The starting design was a nanobody set against a largely helical surface of its target, a nucleotidyl transferase AbiEii/AbiGii toxin family protein from Actinomycetes.

Starting binder: EVQLVESGGGLVQAGESLRLSCAASGSGHSIHLAGWYRQPPGKQREGVAAIGIEGSELYAESVKGRFAISKANAKNTVYLQMNSLRPEDTAVYYCKVLPRLGNYWGQGTQVTVSS

Target: MQAAEKLHAYSRTYEGGRVSSRAKDLVDLALIAHLFTLDADQLRRAIEDEFAARATHKKPQHLPPSPEQWREPFGQLAAAVGLDRDLDVGRGAAAAMFDPILKHQIQAGTWSPETQQWTNITTS

Predicted complex (target, then binder):
């Protein structure tokens, strides 16, 4: 599942990693949040499987904060794909999708890209 | 001002293929972002595929491995190749090209997949 793979990549700390590459991962997560309907149980299982299969780092308990140095490269990349240029808006969209899953706040639900919310939820 | 024309829909049998086209006019510029959406009967519109940053391809899980998005900048056209079609792929398909994601939609093209 692309969402789980990109969360794993975004949350990984790379020594010597390129800033533009990492800002790209947040842009792709924000695109996923704006484009695709997701199932909460499917997403949770895919995240667990991804971090178990690629155990380079622990599964985060929330979407990690974005470094401030990403602000300008994120703004350029986001504009190129029609997203809001504000880094905080982009991270906020990805966090709204992932945090309820990572924090175990919902058991079931459907992510609505149109409303930017989990719908038809069953709480944990 | 950009105008989008979707085409290539139709009635096909399960397992067949269709190629959707979306031609952009009035822009005079290269297509940078391209996305395809669909609205199944009685359901909300959902994203199907997009060309993301640096040409990365994003797909809904339900179509991954069966659908392929591409673009031809010389023609200002974006394509959706749909292989191994299933009845659940039945929907009106819409494209979107820059400047932004949102509620701006074209007329769409109907795809109907019979079993």
């Amino acid at each position: 599942m692309q969402a789980a793979e990109k969360l794993h990549a975004y949350s990984r700390t790379y020594e010597g990693g390129r800033v533009s590459s990492r800002a790209k991962d947040l842009v792709d997560l924000a695109l996923i949040a704006h484009l695709f309907t997701l199932d909460a149980d499917q997403l949770r299982r895919a995240i667990e499987d991804e971090f178990a299969a690629r155990a380079t780092h622990k599964k985060p308990q929330h979407l990690p904060p974005s470094p401030e140095q990403w602000r300008e490269p994120f703004g350029q990349l986001a504009a190129a794909v029609g997203l809001d240029r504000d880094l905080d808006v982009g991270r906020g969209a990805a966090a709204a999708m992932f945090d309820p899953i990572l924090k175990h706040q919902i058991q079931a639900g459907t992510w609505s890209p149109e409303t930017q919310q989990w719908t038809n939820i069953t709480t944990s | 001002e950009v105008q989008l024309v979707e085409s290539g829909g139709g009635l096909v049998q399960a397992g067949e293929s269709l190629r959707l086209s979306c031609a952009a006019s009035g822009s005079g510029h290269s297509i940078h972002l391209a996305g395809w959406y669909r609205q199944p009967p009685g359901k909300q519109r959902e994203g199907v595929a997009a060309i993301g940053i640096e040409g990365s391809e994003l797909y809904a899980e339900s179509v991954k491995g069966r659908f392929a998005i591409s673009k031809a900048n010389a023609k200002n056209t974006v394509y959706l190749q749909m292989n191994s079609l299933r009845p659940e792929d039945t929907a009106v398909y819409y494209c979107k090209v820059l400047p932004r994601l949102g509620n701006y939609w074209g007329q769409g093209t109907q795809v109907t997949v019979s079993s």

All structures and binding outcomes here were computed, and none has been measured. Numbering runs sequentially along each chain, not by an antibody scheme.

The binder's CDR2 placed Leu58 against target Leu31 and Phe36, and its backbone hydrogen-bonded to target Gln2. Binder Leu33 (CDR1), Ile53 (CDR2) and Leu98 (CDR3) gathered around target Val81, while framework Tyr37 and Gly47 held target Leu35. Each mutant was made from the best design so far, called the parent sequence.

The L58Y, R100Y mutant was predicted to bind less avidly than the parent sequence. Tyr58 hydrogen-bonded to target Asp28 but left Leu31, while Tyr100 in CDR3 newly lay along target Gly82 to Arg85. Binder Leu33 also lost target Val81, so the added contacts may not have repaid the lost hydrophobic packing.

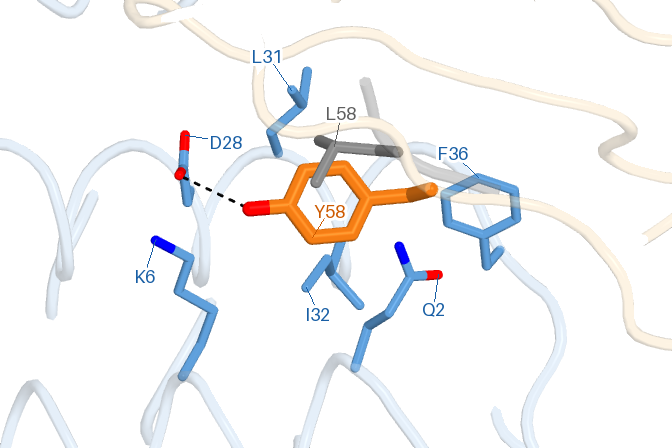
L58Y is shown near target Asp28, Leu31 and Phe36, with the old side chain gray, the new one orange and target residues blue. Dashes in these pictures mark polar contacts in a single prediction; the discussion ignores those that don't recur across predictions.

Against the target, the L33F mutant performed far better in prediction and became the parent sequence. Leucine and phenylalanine both rested on target Val81, so no new partner explained the gain. The larger, flatter ring may have covered that nonpolar patch more completely.

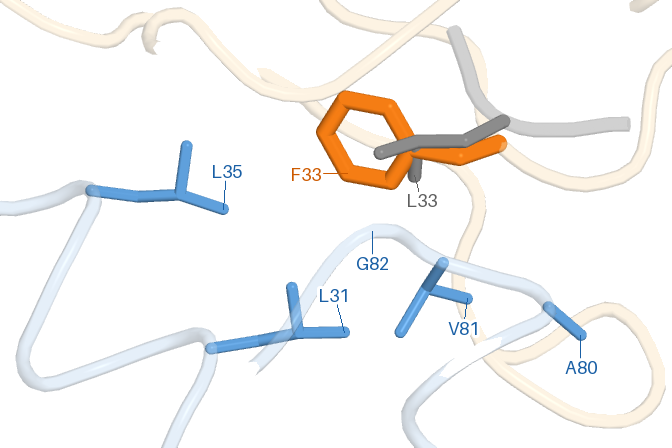
L33F is shown with target Leu31, Leu35 and Val81.

Predicted binding deteriorated sharply after L58V. Leu58 had nestled against target Leu31, Ile32 and Phe36, whereas the mutant could not be placed reliably on the target. The shorter, beta-branched valine probably could not reach across this patch.

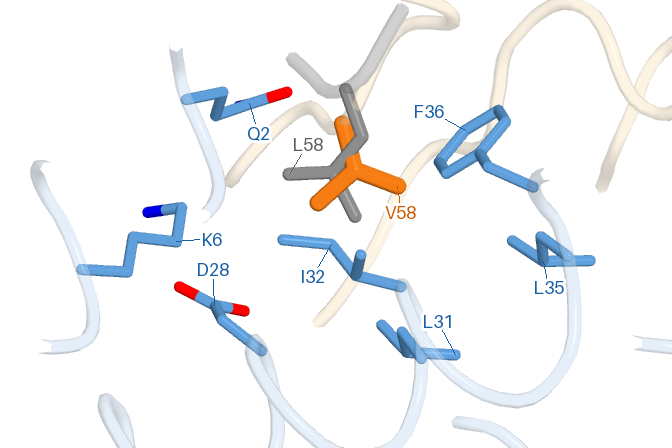
L58V is shown with target Leu31, Ile32 and Phe36.

Together, F33M and A50V strongly disfavored modelled binding. Met33 still met target Val81, and Val50 in CDR2 pressed on target Leu35, which alanine had only grazed. Either losing the ring or crowding Leu35 could have been responsible.

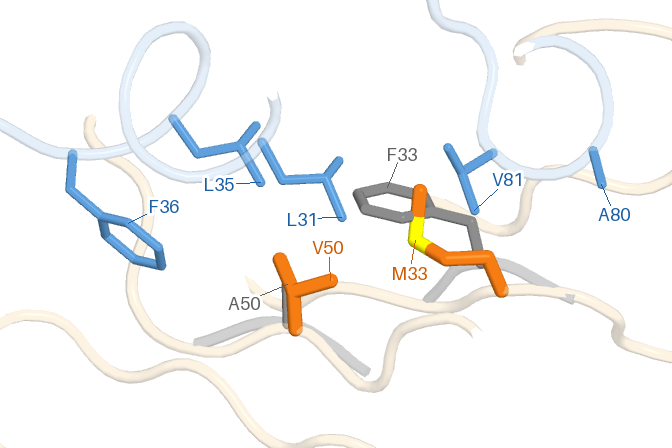
F33M and A50V are shown with target Leu35 and Val81.

The H32L, S56N mutant was expected to be less able to bind. In CDR1, His32 had brushed target Ala80 and Val81, and leucine brushed only Ala80. In CDR2, Asn56 preserved serine's hydrogen bond to target Asp28. These small differences did not explain the decline.

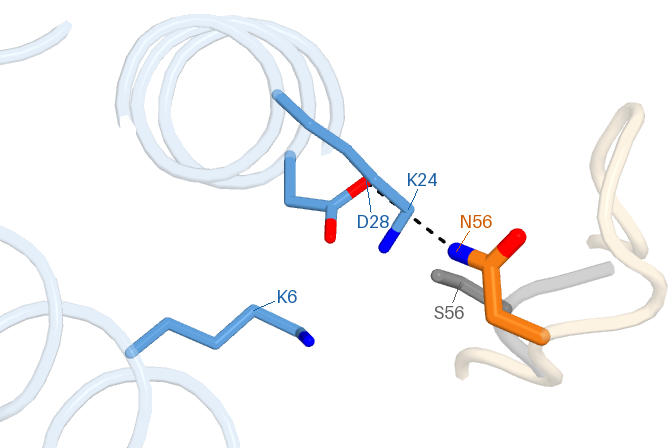
S56N is shown with target Lys6, Lys24 and Asp28.

Within the binder, F33L with G52D greatly decreased predicted affinity. The first edit undid the earlier gain beside target Val81. The second replaced a CDR2 glycine near target Leu31 with a carboxylate, which formed a salt bridge with target Lys24 but sat close to the like-charged Asp28. Binder Ser56 lost its bond to Asp28, and repulsion may have added to the cost of removing the ring.

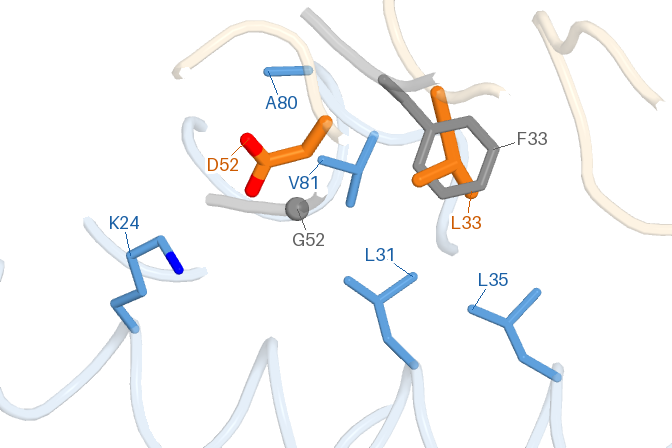
F33L and G52D are shown with target Lys24, Leu31 and Val81.

The I53L mutant was predicted to bind about as well as the parent sequence and was not kept. Leucine retained target Leu77 and Val81 and added Lys24 and Val27, while binder Ser56 lost its hydrogen bond to target Asp28. Either isomer apparently suited the site.

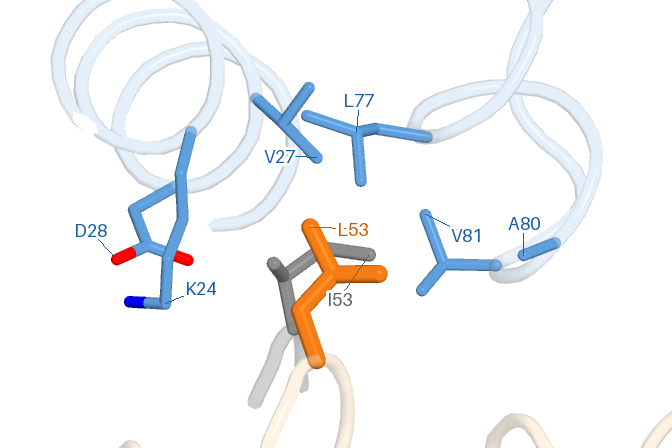
I53L is shown with target Lys24, Val27, Leu77 and Val81.

The G52I, L58F mutant performed better in the calculations, and both edits joined Phe33 in the parent sequence. Ile52 lay against target Leu31 and Val81, where glycine had offered almost nothing. Phe58 kept target Leu31, Ile32 and Phe36 and extended to Gln2 and Asp28, while binder Ser56 switched its hydrogen bond from target Asp28 to Lys24. Fuller hydrophobic packing was a plausible reason, though neither edit was tested alone.

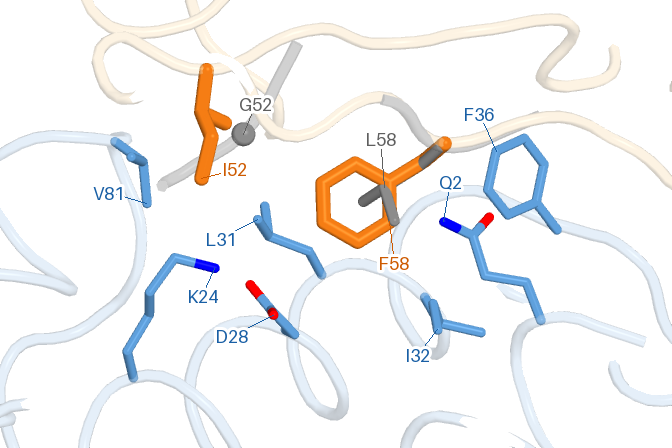
G52I and L58F are shown with target Leu31, Ile32, Phe36 and Val81.

Computed binding deteriorated greatly after F58P and L98T. Of the phenyl ring's target partners, Pro58 retained only Phe36, and binder Ile52 lost target Val81. Thr98, like the leucine before it, merely skimmed the surface near target Gly82. Proline probably left the hydrophobic patch uncovered and may also have strained the backbone.

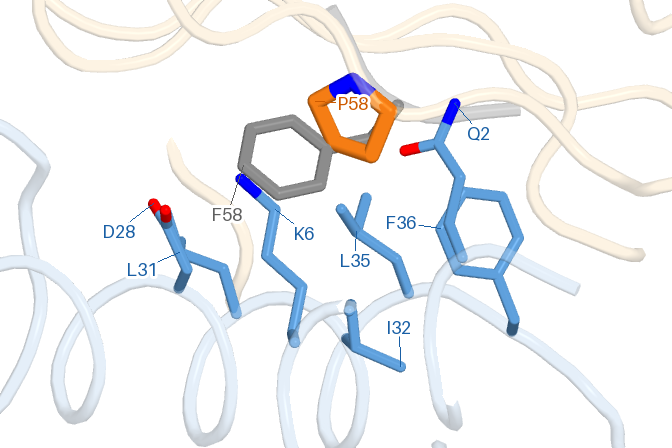
F58P is shown with target Leu31, Ile32 and Phe36.

S56W and E57I within CDR2 strongly disfavored predicted binding. Trp56 leaned on target Lys24 in place of serine's hydrogen bond, and position 57 lost its backbone bond to target Gln2. The binder shifted, separating its Phe33 from target Val81 and its Ala60 from target Phe36. Bulky nonpolar groups seemed ill suited to this polar edge.

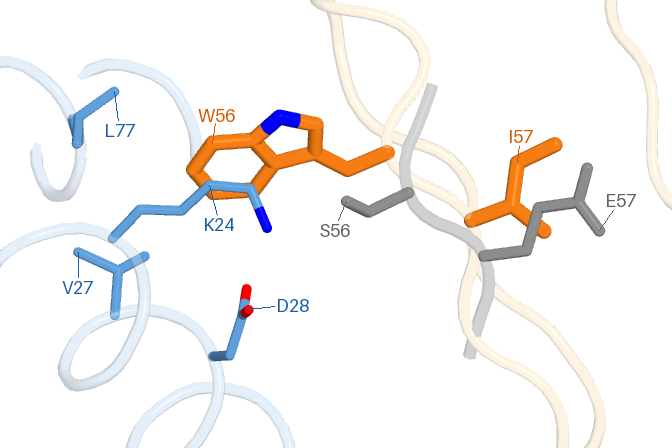
S56W and E57I are shown with target Lys24, Val27 and Asp28.

The F58D and P99V edits were expected to leave the binder far less able to bind. Phe58 had covered the patch around target Leu31, and Pro99 in CDR3 had rested on target Val81 and Gly82. No trustworthy arrangement emerged for the mutant, but a carboxylate among nonpolar residues, close to target Asp28, would probably be costly.

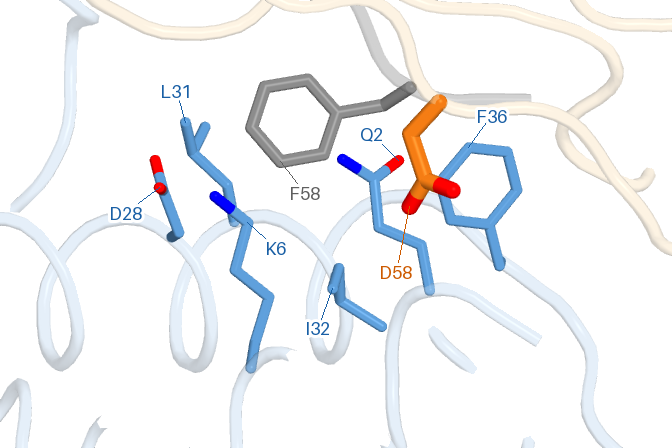
F58D is shown with target Asp28, Leu31, Ile32 and Phe36.

In CDR3, L98V with L101D increased predicted affinity, and both edits were carried forward. Val98 settled against target Gly82, which leucine had scarcely reached, while position 101 had no stable partner before or after. Hydrogen bonds to target Lys24 and Gln2 were lost. A closer fit at 98 or a more polar exposed residue at 101 might have helped, but the contacts left the cause open.

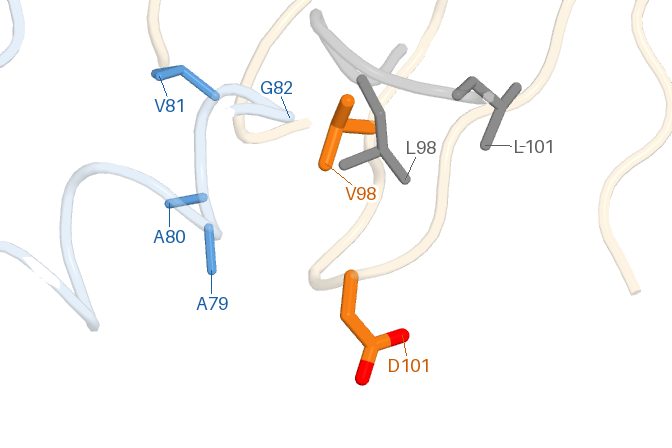
L98V and L101D are shown near target Val81 and Gly82, with the old binder laid onto the new pose.

The Y59H, V98I mutant was predicted to bind about as well as the parent sequence, which stayed unchanged. His59 in CDR2, like tyrosine, only grazed target Gln2 and Phe36, and Ile98 exchanged target Gly82 for Val81. Binder Ser56 regained its bond to target Lys24 as binder Ala50 lost target Leu35, perhaps an even trade.

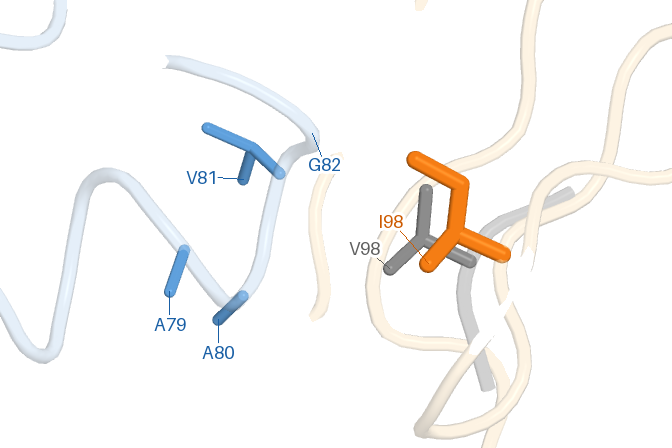
V98I is shown with target Val81 and Gly82.

Against the target, the H32L, N103H mutant performed far worse in prediction. Leu32 stayed on target Ala80, and His103 in CDR3 made firmer contact with target Gly82 than asparagine had. Binder Ala50 lost target Leu35, but that had also happened in the preceding neutral mutant, so the contacts did not account for so large a drop.

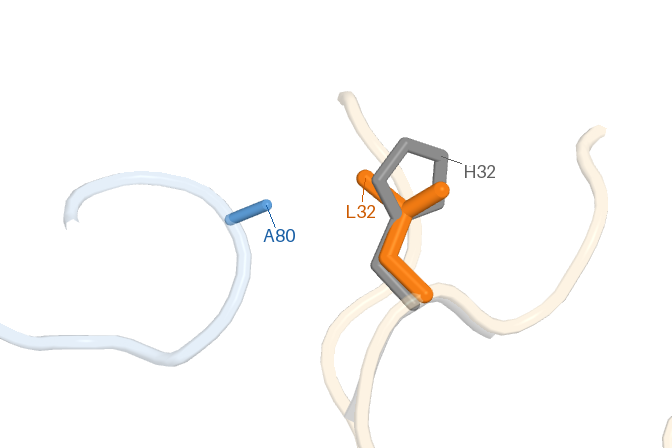
H32L is shown beside target Ala80.

Modelled binding deteriorated steeply after H32W, F33M and N103Y. Trp32 remained on target Ala80, and Tyr103 gave up a faint contact with target Gly82. Met33 kept target Val81 but lost Leu31, which Phe33 by then also reached. This fitted a need for the ring at 33, although the other edits could have contributed.

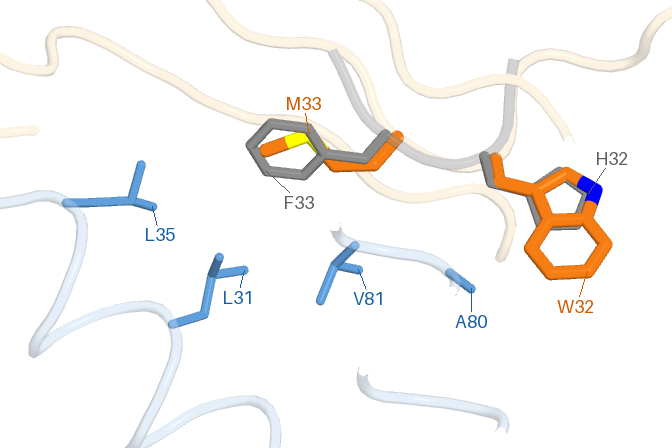
H32W and F33M are shown with target Leu31, Ala80 and Val81.

F58L and Y59S together disfavored computed binding. Leu58 held target Leu31 and Phe36 but let go of Gln2, Asp28 and Ile32, and binder Glu54 lost a salt bridge with target Lys24. Gains that included a backbone hydrogen bond from Ser59 to target Gln2 apparently did not compensate.

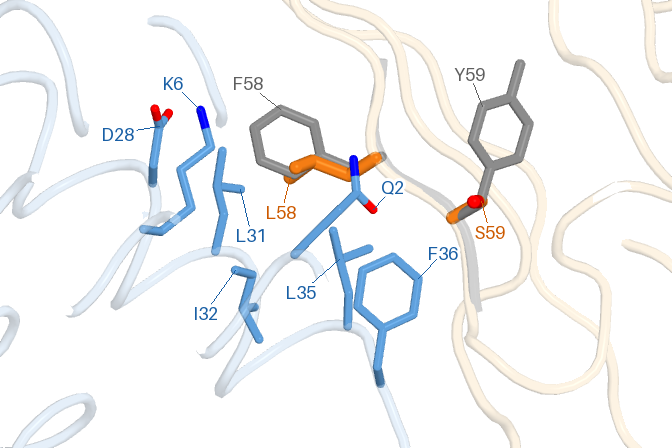
F58L and Y59S are shown with target Gln2, Leu31, Ile32 and Phe36.

The H32L, I53P and S56E edits were expected to leave the binder better able to bind, and all were kept. Leu32 stayed on target Ala80, and Pro53 lightly touched target Ala80 and Val81, where isoleucine no longer had a steady partner. Ser56 had only brushed target Lys24, whereas Glu56 formed a salt bridge with target Lys6, despite lying near Asp28. Binder Phe58 also reached Lys6, and hydrogen bonds formed to target Thr37 and Gln2, though binder Glu54 lost its bridge to Lys24. The new charge pair may have helped, but no mutant isolated it.

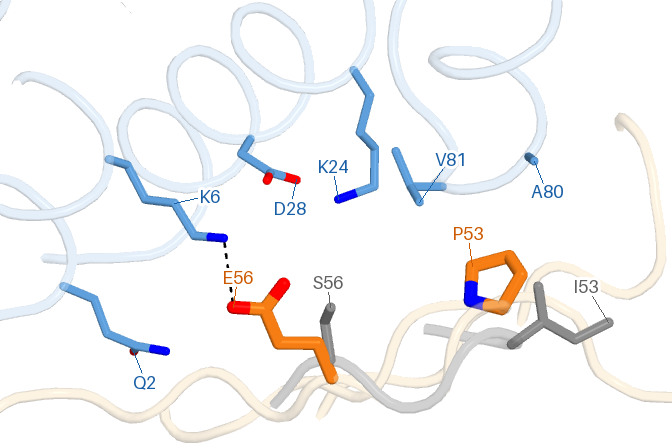
I53P and S56E are shown with target Lys6, Asp28, Ala80 and Val81.

That mutant was the best design overall, with a confidently modelled interface and far better predicted binding than the start. It carried H32L, L33F, G52I, I53P, S56E, L58F, L98V and L101D.

Final binder: EVQLVESGGGLVQAGESLRLSCAASGSGHSILFAGWYRQPPGKQREGVAAIIPEGEEFYAESVKGRFAISKANAKNTVYLQMNSLRPEDTAVYYCKVVPRDGNYWGQGTQVTVSS

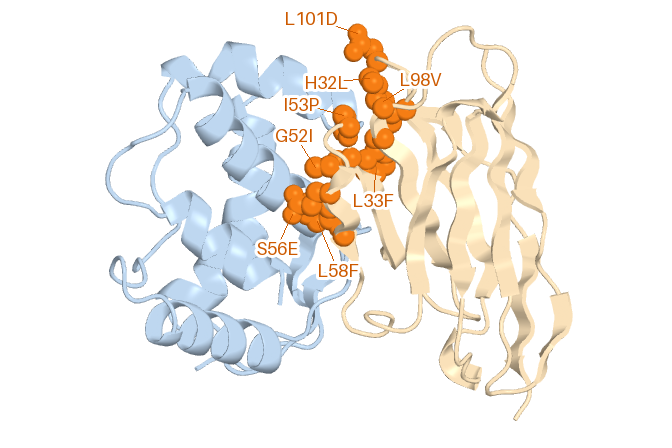
The final complex is shown with the target pale blue, the binder pale orange and side chains that differ from the start as orange spheres.

For this target, the predictions favored covering its nonpolar Leu31, Ile32, Leu35, Phe36 and Val81. Phenylalanine at binder position 33 had the clearest support, from an edit made alone. Phenylalanine at 58 and isoleucine at 52 were favored as a pair, while binder Tyr37, Gly47 and Ala50 held target Leu35. Around that core, the favored combinations put a compact valine at 98 against target Gly82 and acidic side chains near target cations: in the final model, binder Glu56 paired with Lys6 and binder Asp101 with Arg85. Leucine at 32 appeared in both better and worse mutants, so its value remained unclear.

The predictions argued against removing the ring at binder position 33 or shortening 58 to valine. With less certainty, because other edits came along, they also disfavored proline, aspartate or tyrosine at 58, aspartate at 52, bulky nonpolar residues at 56 and 57, and rings at 103. Extra contacts alone were a poor guide, and the favored designs kept the hydrophobic core filled and the charges at its rim.